# Minibinder variants against a phage Holliday junction resolvase

The target was the Holliday junction resolvase of an uncultured Caudovirales phage.

Target sequence: MSFIHGVGHVGAMASQSRKHRGYRTQRVVAQYLAQWWEHAESAGAGRQGKDITGVPFDLEVKARSAFQPKAWLDQVRQRVVIGELPIVVMRFNGQGEDASQYGAMLRFDDLVSLLLAAGYGHHSLQVIRCTKCGGWMLGTCGTCRIEDERNAHL

Starting binder: SQDEENRRKNEAMTAMAEQYIAILLSIVAGEAPEMTREEKREYVAEARADFEEMKASLEKIPRSKLSEKLQSKFRILNALLDRLEHMLA

The predicted pose of the binder on its target:
């Protein structure tokens, strides 16, 4: 017996190895996140929903050799709670158990939103009081616009 | 019709979220010098309250009837509120 024989036995070992790597990777990600969200926890095997609980965003954790970015992103986007970010976390082939090195994939508009929320935005307009309603405005008064749109339906 | 009412709700909530996002982005960037720290706190609190009210109203609408634009605006609004509540604490 010099090489791989019994394709079914070898296939079962490979499948079990991938399943173990997937669950292990989820725990590694949860442990990494626990630095900031102390209750971050890997969901149990076979559970539906978030892979990582105790965080205010929805992660789909993948540790597979096949690269299916749209399917993975669609999966998490379909289940995510309104207002939370849907993100795919990817452990690539050859990476060890260091979640800080893993890849992350999200919609580009969500990434831009995060960058803006982090302060990377810039504009020349100033936030000032609206002279009509007294509310805060930037360029144009959104409060007045919303009120005008509501009244146009009367 | 119910479909027309849902569309109007999506549009109204999107407009409100967009208005808050514009001001909150300026606050995060340090580009709101005419607002005092207390005025910033008050604005963030108002935005949080309205955001939570809008989220509660969505519980009655099937996910398939929510526009992607509204959902995207809610994600950025939530991130901005989380950040600013920390910064202004």
């Amino acid at each position: 017996m010099s090489f791989i024989h019994g394709v079914g036995h070898v296939g079962a070992m490979a499948s079990q190895s991938r399943k173990h790597r997937g669950y292990r990777t989820q725990r590694v990600v949860a442990q990494y996140l626990a630095q900031w969200w102390e209750h971050a926890e890997s969901a149990g095997a076979g559970r539906q929903g978030k892979d990582i609980t105790g965080v205010p965003f929805d992660l789909e954790v993948k540790a597979r050799s096949a690269f299916q970015p749209k399917a993975w992103l669609d999966q998490v986007r379909q289940r995510v709670v309104i207002g939370e970010l849907p993100i795919v976390v990817m452990r690539f082939n050859g990476q060890g158990e260091d979640a800080s090195q893993y890849g992350a994939m999200l919609r580009f508009d969500d990434l831009v939103s995060l960058l803006l929320a982090a302060g990377y935005g810039h504009h020349s307009l100033q936030v000032i009081r609206c002279t009509k309603c007294g509310g805060w405005m930037l360029g144009t008064c959104g409060t007045c616009r919303i009120e005008d749109e509501r009244n146009a339906h009367l | 019709s119910q479909d027309e009412e849902n569309r109007r709700k999506n549009e109204a909530m999107t407009a409100m979220a967009e208005q808050y996002i514009a001001i909150l982005l300026s606050i995060v960037a340090g580009e709101a010098p005419e607002m005092t720290r207390e005025e910033k706190r008050e604005y963030v609190a108002e935005a949080r309250a309205d955001f939570e009210e809008m989220k509660a109203s969505l519980e009655k609408i099937p996910r398939s009837k929510l526009s992607e634009k509204l959902q995207s605006k809610f994600r950025i609004l939530n991130a901005l509120l989380d950040r600013l509540e920390h910064m202004l604490a």

All structures and binding effects described here were predicted, and none was measured.

## The target's Ile82 loop and Ile146 helix

Arg75→His was made in helix 3 of the starting binder, the first template. The arginine lay along target residues Gly83 to Pro86 and formed a salt bridge with Asp110, close to the like charge of Arg107. With this edit applied, predicted binding was reduced. His75 still touched target Gly83 to Leu85 but missed Pro86 and Asp110, suggesting that reach and positive charge mattered.

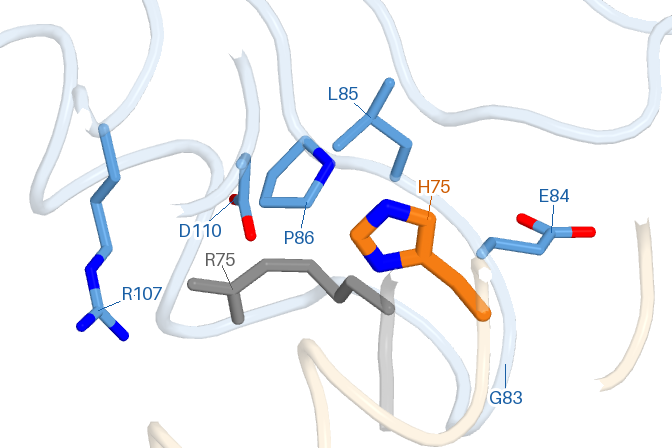
Arg75→His near target Gly83 to Pro86, Arg107 and Asp110, with the old side chain gray, the new one orange and target residues blue. Here and below, any dashes link polar atoms that lie close in one sampled model; a bond that most other predictions lack is treated as absent in the text.

Lys55→Asp reversed the charge of a helix 2 residue that only grazed target Ile82. Computed affinity went down, and the edit was dropped. The variant could not be placed reliably on the target, so no contacts explained the loss.

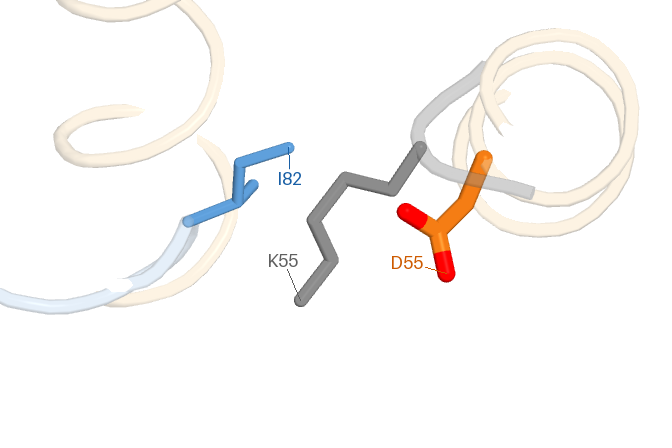
Lys55→Asp beside target Ile82.

Gln19→Leu in helix 1 came with Ala32→Val in the following loop. The old residues rested on target Gly142 and Val127, respectively. This variant was expected to bind about as well as the template, which stayed in place. Both contacts survived and Leu19 also reached target Ile146, but the extra nonpolar surface apparently added little.

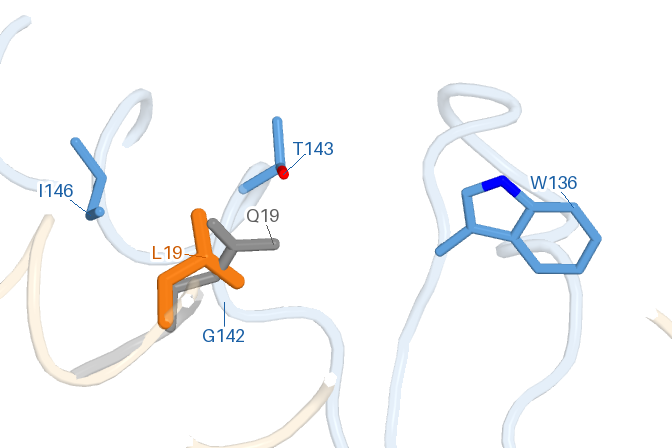
Gln19→Leu near target Trp136, Gly142, Thr143 and Ile146.

Arg63→Glu and Leu66→Phe altered the loop before helix 3. Both old residues leaned on target Ile82, and the arginine hydrogen-bonded to the backbone of target Val80. When the pair went into the binder, predicted affinity fell, and neither was kept. No dependable bound structure emerged, and the effects of reversed charge and added bulk could not be separated.

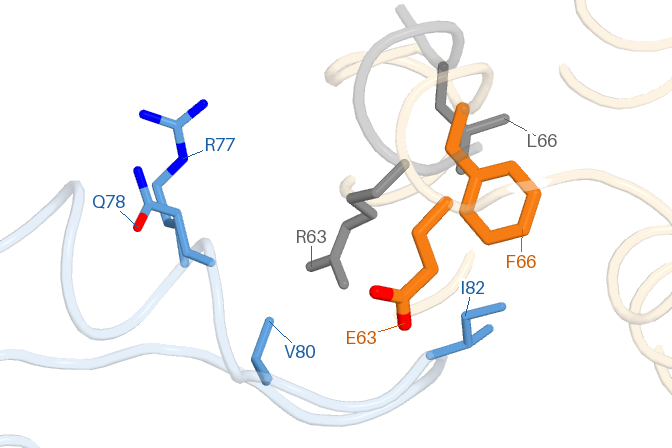
Arg63→Glu and Leu66→Phe near target Arg77, Gln78, Val80 and Ile82.

Arg63→Met changed the same arginine, alongside Ala15→Thr in helix 1, where the alanine touched target Ile146. Introducing them left modelled binding about the same, and the template was retained. Both new residues merely brushed the target and the hydrogen bond to target Val80 disappeared, while binder Lys55 settled against target Ile82. That hydrogen bond seemed dispensable here.

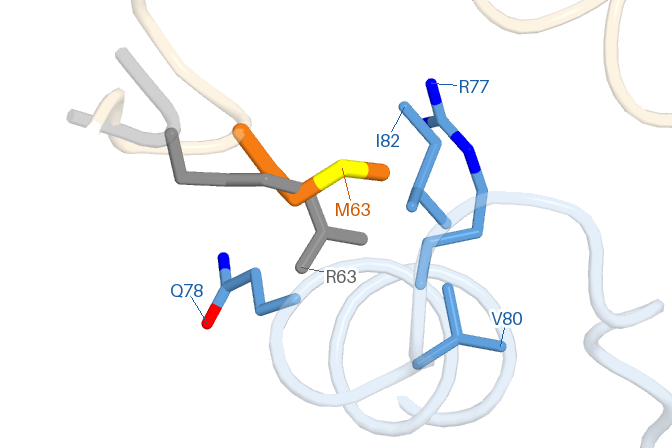
Arg63→Met near target Arg77, Gln78, Val80 and Ile82.

## Binder helices 1 and 3

Ser26→Ala in helix 1 was paired with Phe74→Leu in helix 3. The serine hydrogen-bonded to target His123, and the phenylalanine lay against target Ile82. Relative to the template, predicted binding improved, and both edits were carried forward. Ala26 met target Leu138, while Leu74 only skimmed target Ile82 and Gly83. Binder Ala29 and Glu34 gained contacts with target His123 and Ile128, and binder Glu31 formed a backbone-to-backbone hydrogen bond with target Val127. A small nonpolar residue at position 26 may have let the adjoining loop sit closer, although neither edit was tested alone.

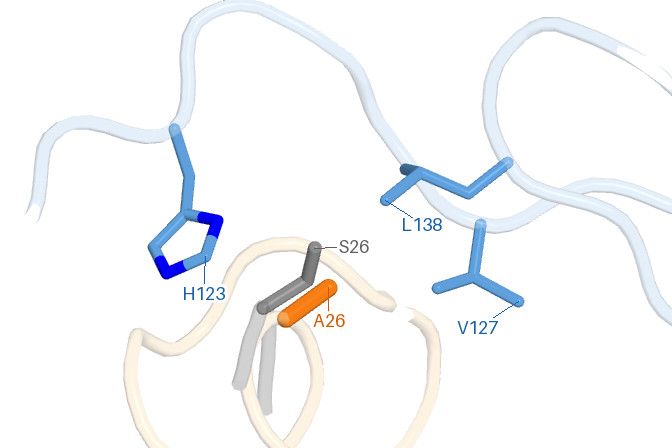
Ser26→Ala near target His123, Val127 and Leu138.

Lys69→Arg replaced a helix 3 residue that had no lasting contact with the target. With it applied, binding was predicted to hold, and the template kept its lysine. Arg69 did not engage the target either, which probably explained the neutral result.

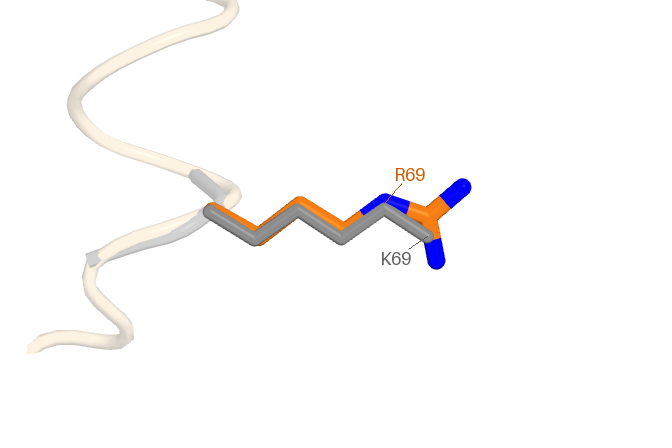
Lys69→Arg, with no target residue close enough to be drawn.

Ala79→Leu enlarged another helix 3 residue without a consistent target partner. Computed affinity went up, and this variant became the template. Leu79 nestled against target Leu85, Ser113 and Leu114, and binder Arg83 gained packing and a hydrogen bond to the backbone at target Ala118. Leucine likely filled a mostly hydrophobic space that alanine had been too short to occupy.

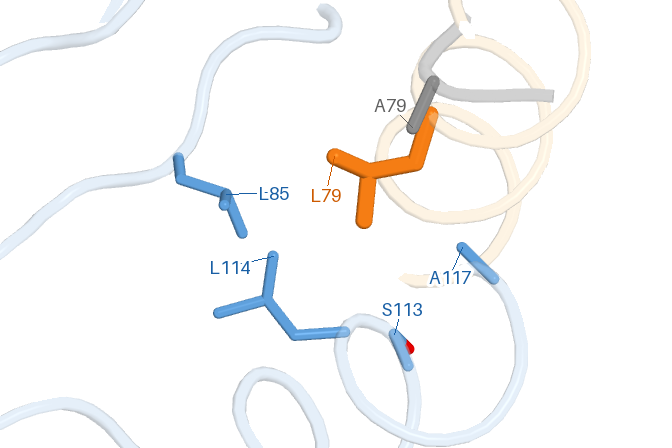
Ala79→Leu near target Leu85, Ser113, Leu114 and Ala117.

Leu25→Tyr in helix 1 accompanied Ile76→Leu in helix 3. Both old residues touched target Leu116, and the isoleucine also met target Ser113. The variant was expected to bind more tightly than the template and replaced it. Leu76 kept the same partners. Tyr25 stayed on target Leu116, reached His123 and hydrogen-bonded to the backbone of Tyr120. A ring tipped with a hydroxyl plausibly suited this partly polar site, but the gain could not be assigned to either edit.

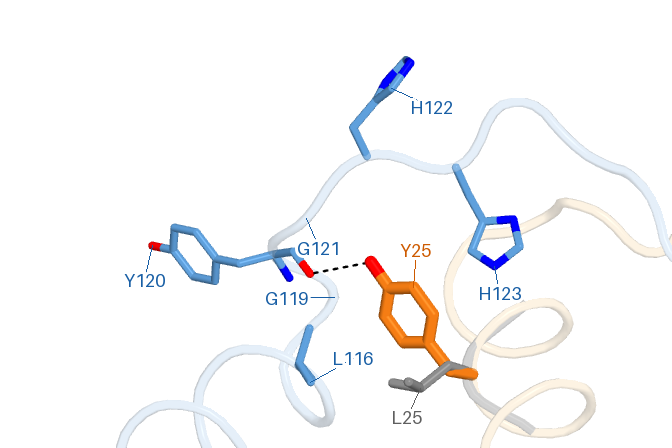
Leu25→Tyr near target Leu116 and Gly119 to His123.

## The target's Gly83 and Gly142 surfaces

Arg75→Asn shortened the residue that spanned target Gly83 to Pro86 and paired with Asp110. When asparagine went in, predicted affinity fell, so the arginine stayed. Asn75 hydrogen-bonded to the backbone of target Gly83 and touched Leu85, but lost Glu84, Pro86 and Asp110. The new bond apparently could not make up for the salt bridge and the long side chain's packing.

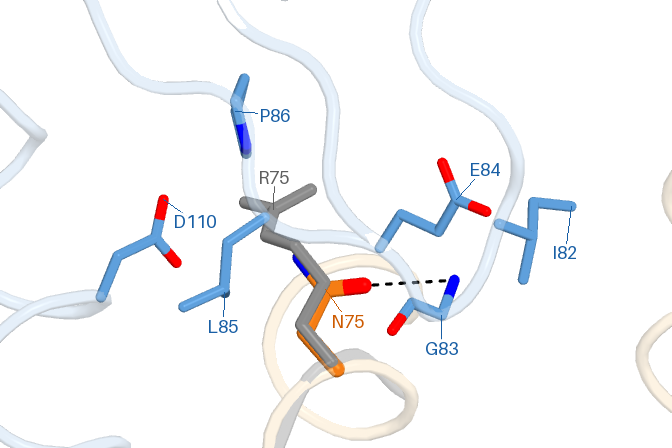
Arg75→Asn near target Ile82 to Pro86 and Asp110.

Ala12→Gly and Gln19→Arg both lay in helix 1. The alanine had no stable target contact, whereas the glutamine touched target Gly142 and by now hydrogen-bonded to Thr143. Introducing the pair left computed binding essentially intact, and neither edit was adopted. Gly12 remained off the target, and Arg19 kept target Gly142 without the hydrogen bond, suggesting that the bond contributed little.

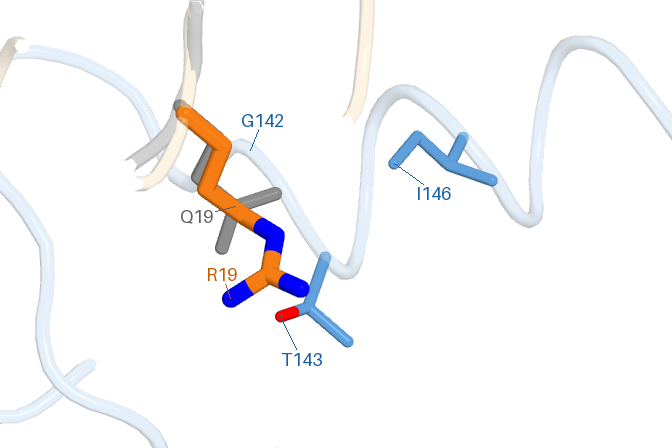
Gln19→Arg near target Gly142, Thr143 and Ile146.

Gln19→Arg was then combined with Leu66→Arg, at a loop residue in only glancing contact with target Ile82. Relative to the template, predicted binding was about unchanged, and the variant was set aside. Arg19 lay against target Gly142 and Ile146, while Arg66 hardly reached target Ile82. Both positions appeared to tolerate a long, charged side chain.

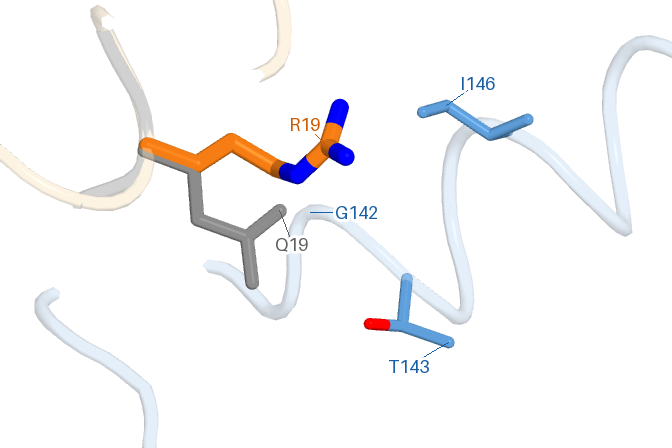
Gln19→Arg beside target Gly142, Thr143 and Ile146.

## Around target Ala117, Asp110 and Leu85

Leu80→Arg changed a helix 3 residue seated on target Ala117. With this edit applied, predicted binding was greatly reduced, and the leucine was kept. Arg80 still touched target Ala117, but binder Tyr25 lost its hydrogen bond to target Tyr120, and binder Leu76 came away from target Leu116. A bulky charge on this nonpolar patch probably disturbed the seating of both helices.

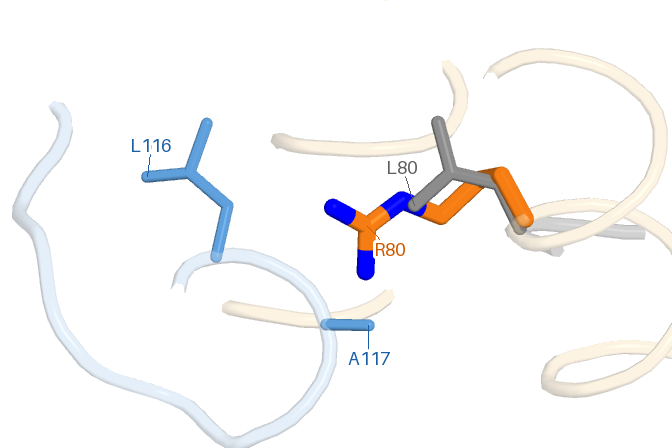
Leu80→Arg near target Leu116 and Ala117.

Ala15→Glu and Arg75→Met replaced the alanine on target Ile146 and the arginine paired with target Asp110. Computed affinity went down, leaving the template as it was. Glu15 formed a salt bridge with target Arg145 but sat near the like charge of Glu149. Met75 touched target Gly83, Leu85, Asp110 and Ser113 without a salt bridge, and binder Leu79 lost target Leu85. The missing charge at position 75 fitted the earlier losses there, though Glu15 may have contributed.

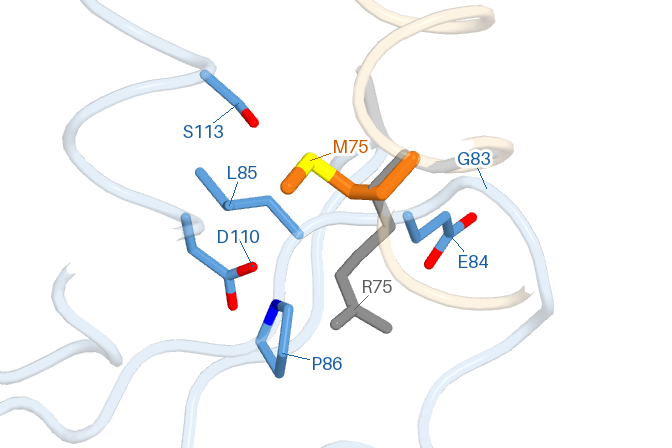
Arg75→Met near target Gly83 to Pro86, Asp110 and Ser113.

Arg75→Ala truncated the same arginine, while Leu79→Lys replaced the leucine lying against target Leu85, Ser113 and Leu114. This variant was expected to bind far less tightly than the template and was discarded. Ala75 touched only target Glu84 and Leu85, and Lys79 left the leucine's site, just brushing target Pro56. Losing the salt bridge and the hydrophobic packing together probably accounted for the large drop.

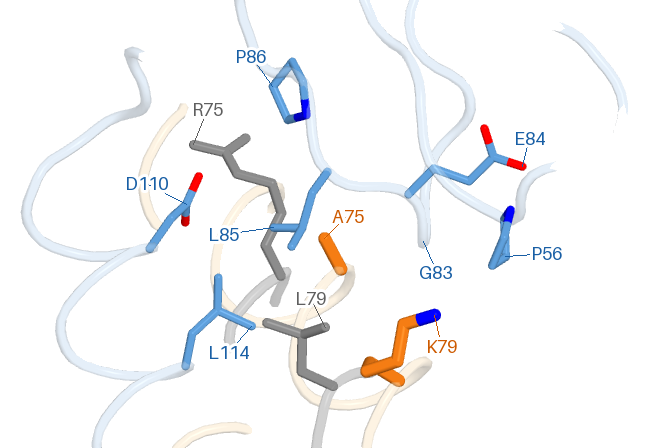
Arg75→Ala and Leu79→Lys near target Pro56, Gly83 to Pro86, Asp110 and Leu114.

## The whole interface

The best design carried Leu25→Tyr, Ser26→Ala, Phe74→Leu, Ile76→Leu and Ala79→Leu. It was predicted to bind far better than the start, with a confidently modelled interface.

Final binder: SQDEENRRKNEAMTAMAEQYIAILYAIVAGEAPEMTREEKREYVAEARADFEEMKASLEKIPRSKLSEKLQSKLRLLNLLLDRLEHMLA

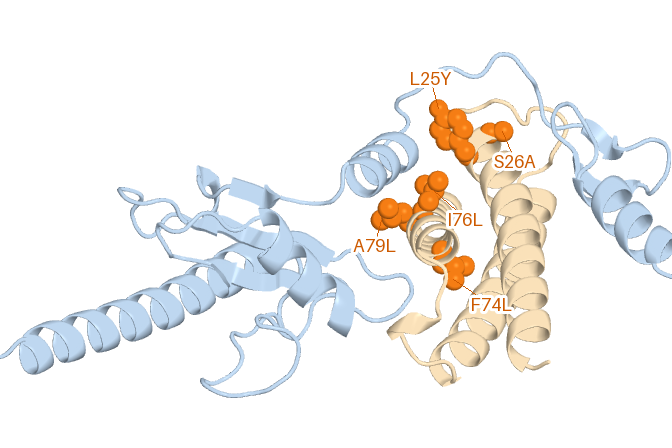
The final complex, with the target pale blue, the binder pale orange and side chains that differ from the start as orange spheres.

The predictions favored a binder whose helix 3 combined a long positive side chain with hydrophobic packing. Arg75 spanned target Gly83 to Pro86 and paired with Asp110, Leu79 lay against target Leu85 and Leu114, and Leu80 covered target Ala117. In helix 1, they favored a hydrogen-bonding aromatic at position 25 and a small nonpolar residue at 26, though these were tested only alongside Leu76 and Leu74, respectively.

Binder positions 12, 19, 32 and 69 tolerated the edits tried without predicted gain. The predictions argued against shorter or neutral residues at 75, aspartate at 55 and especially arginine at 80. On the evidence of paired edits, they also disfavored lysine at 79 and the combination of Glu63 with Phe66.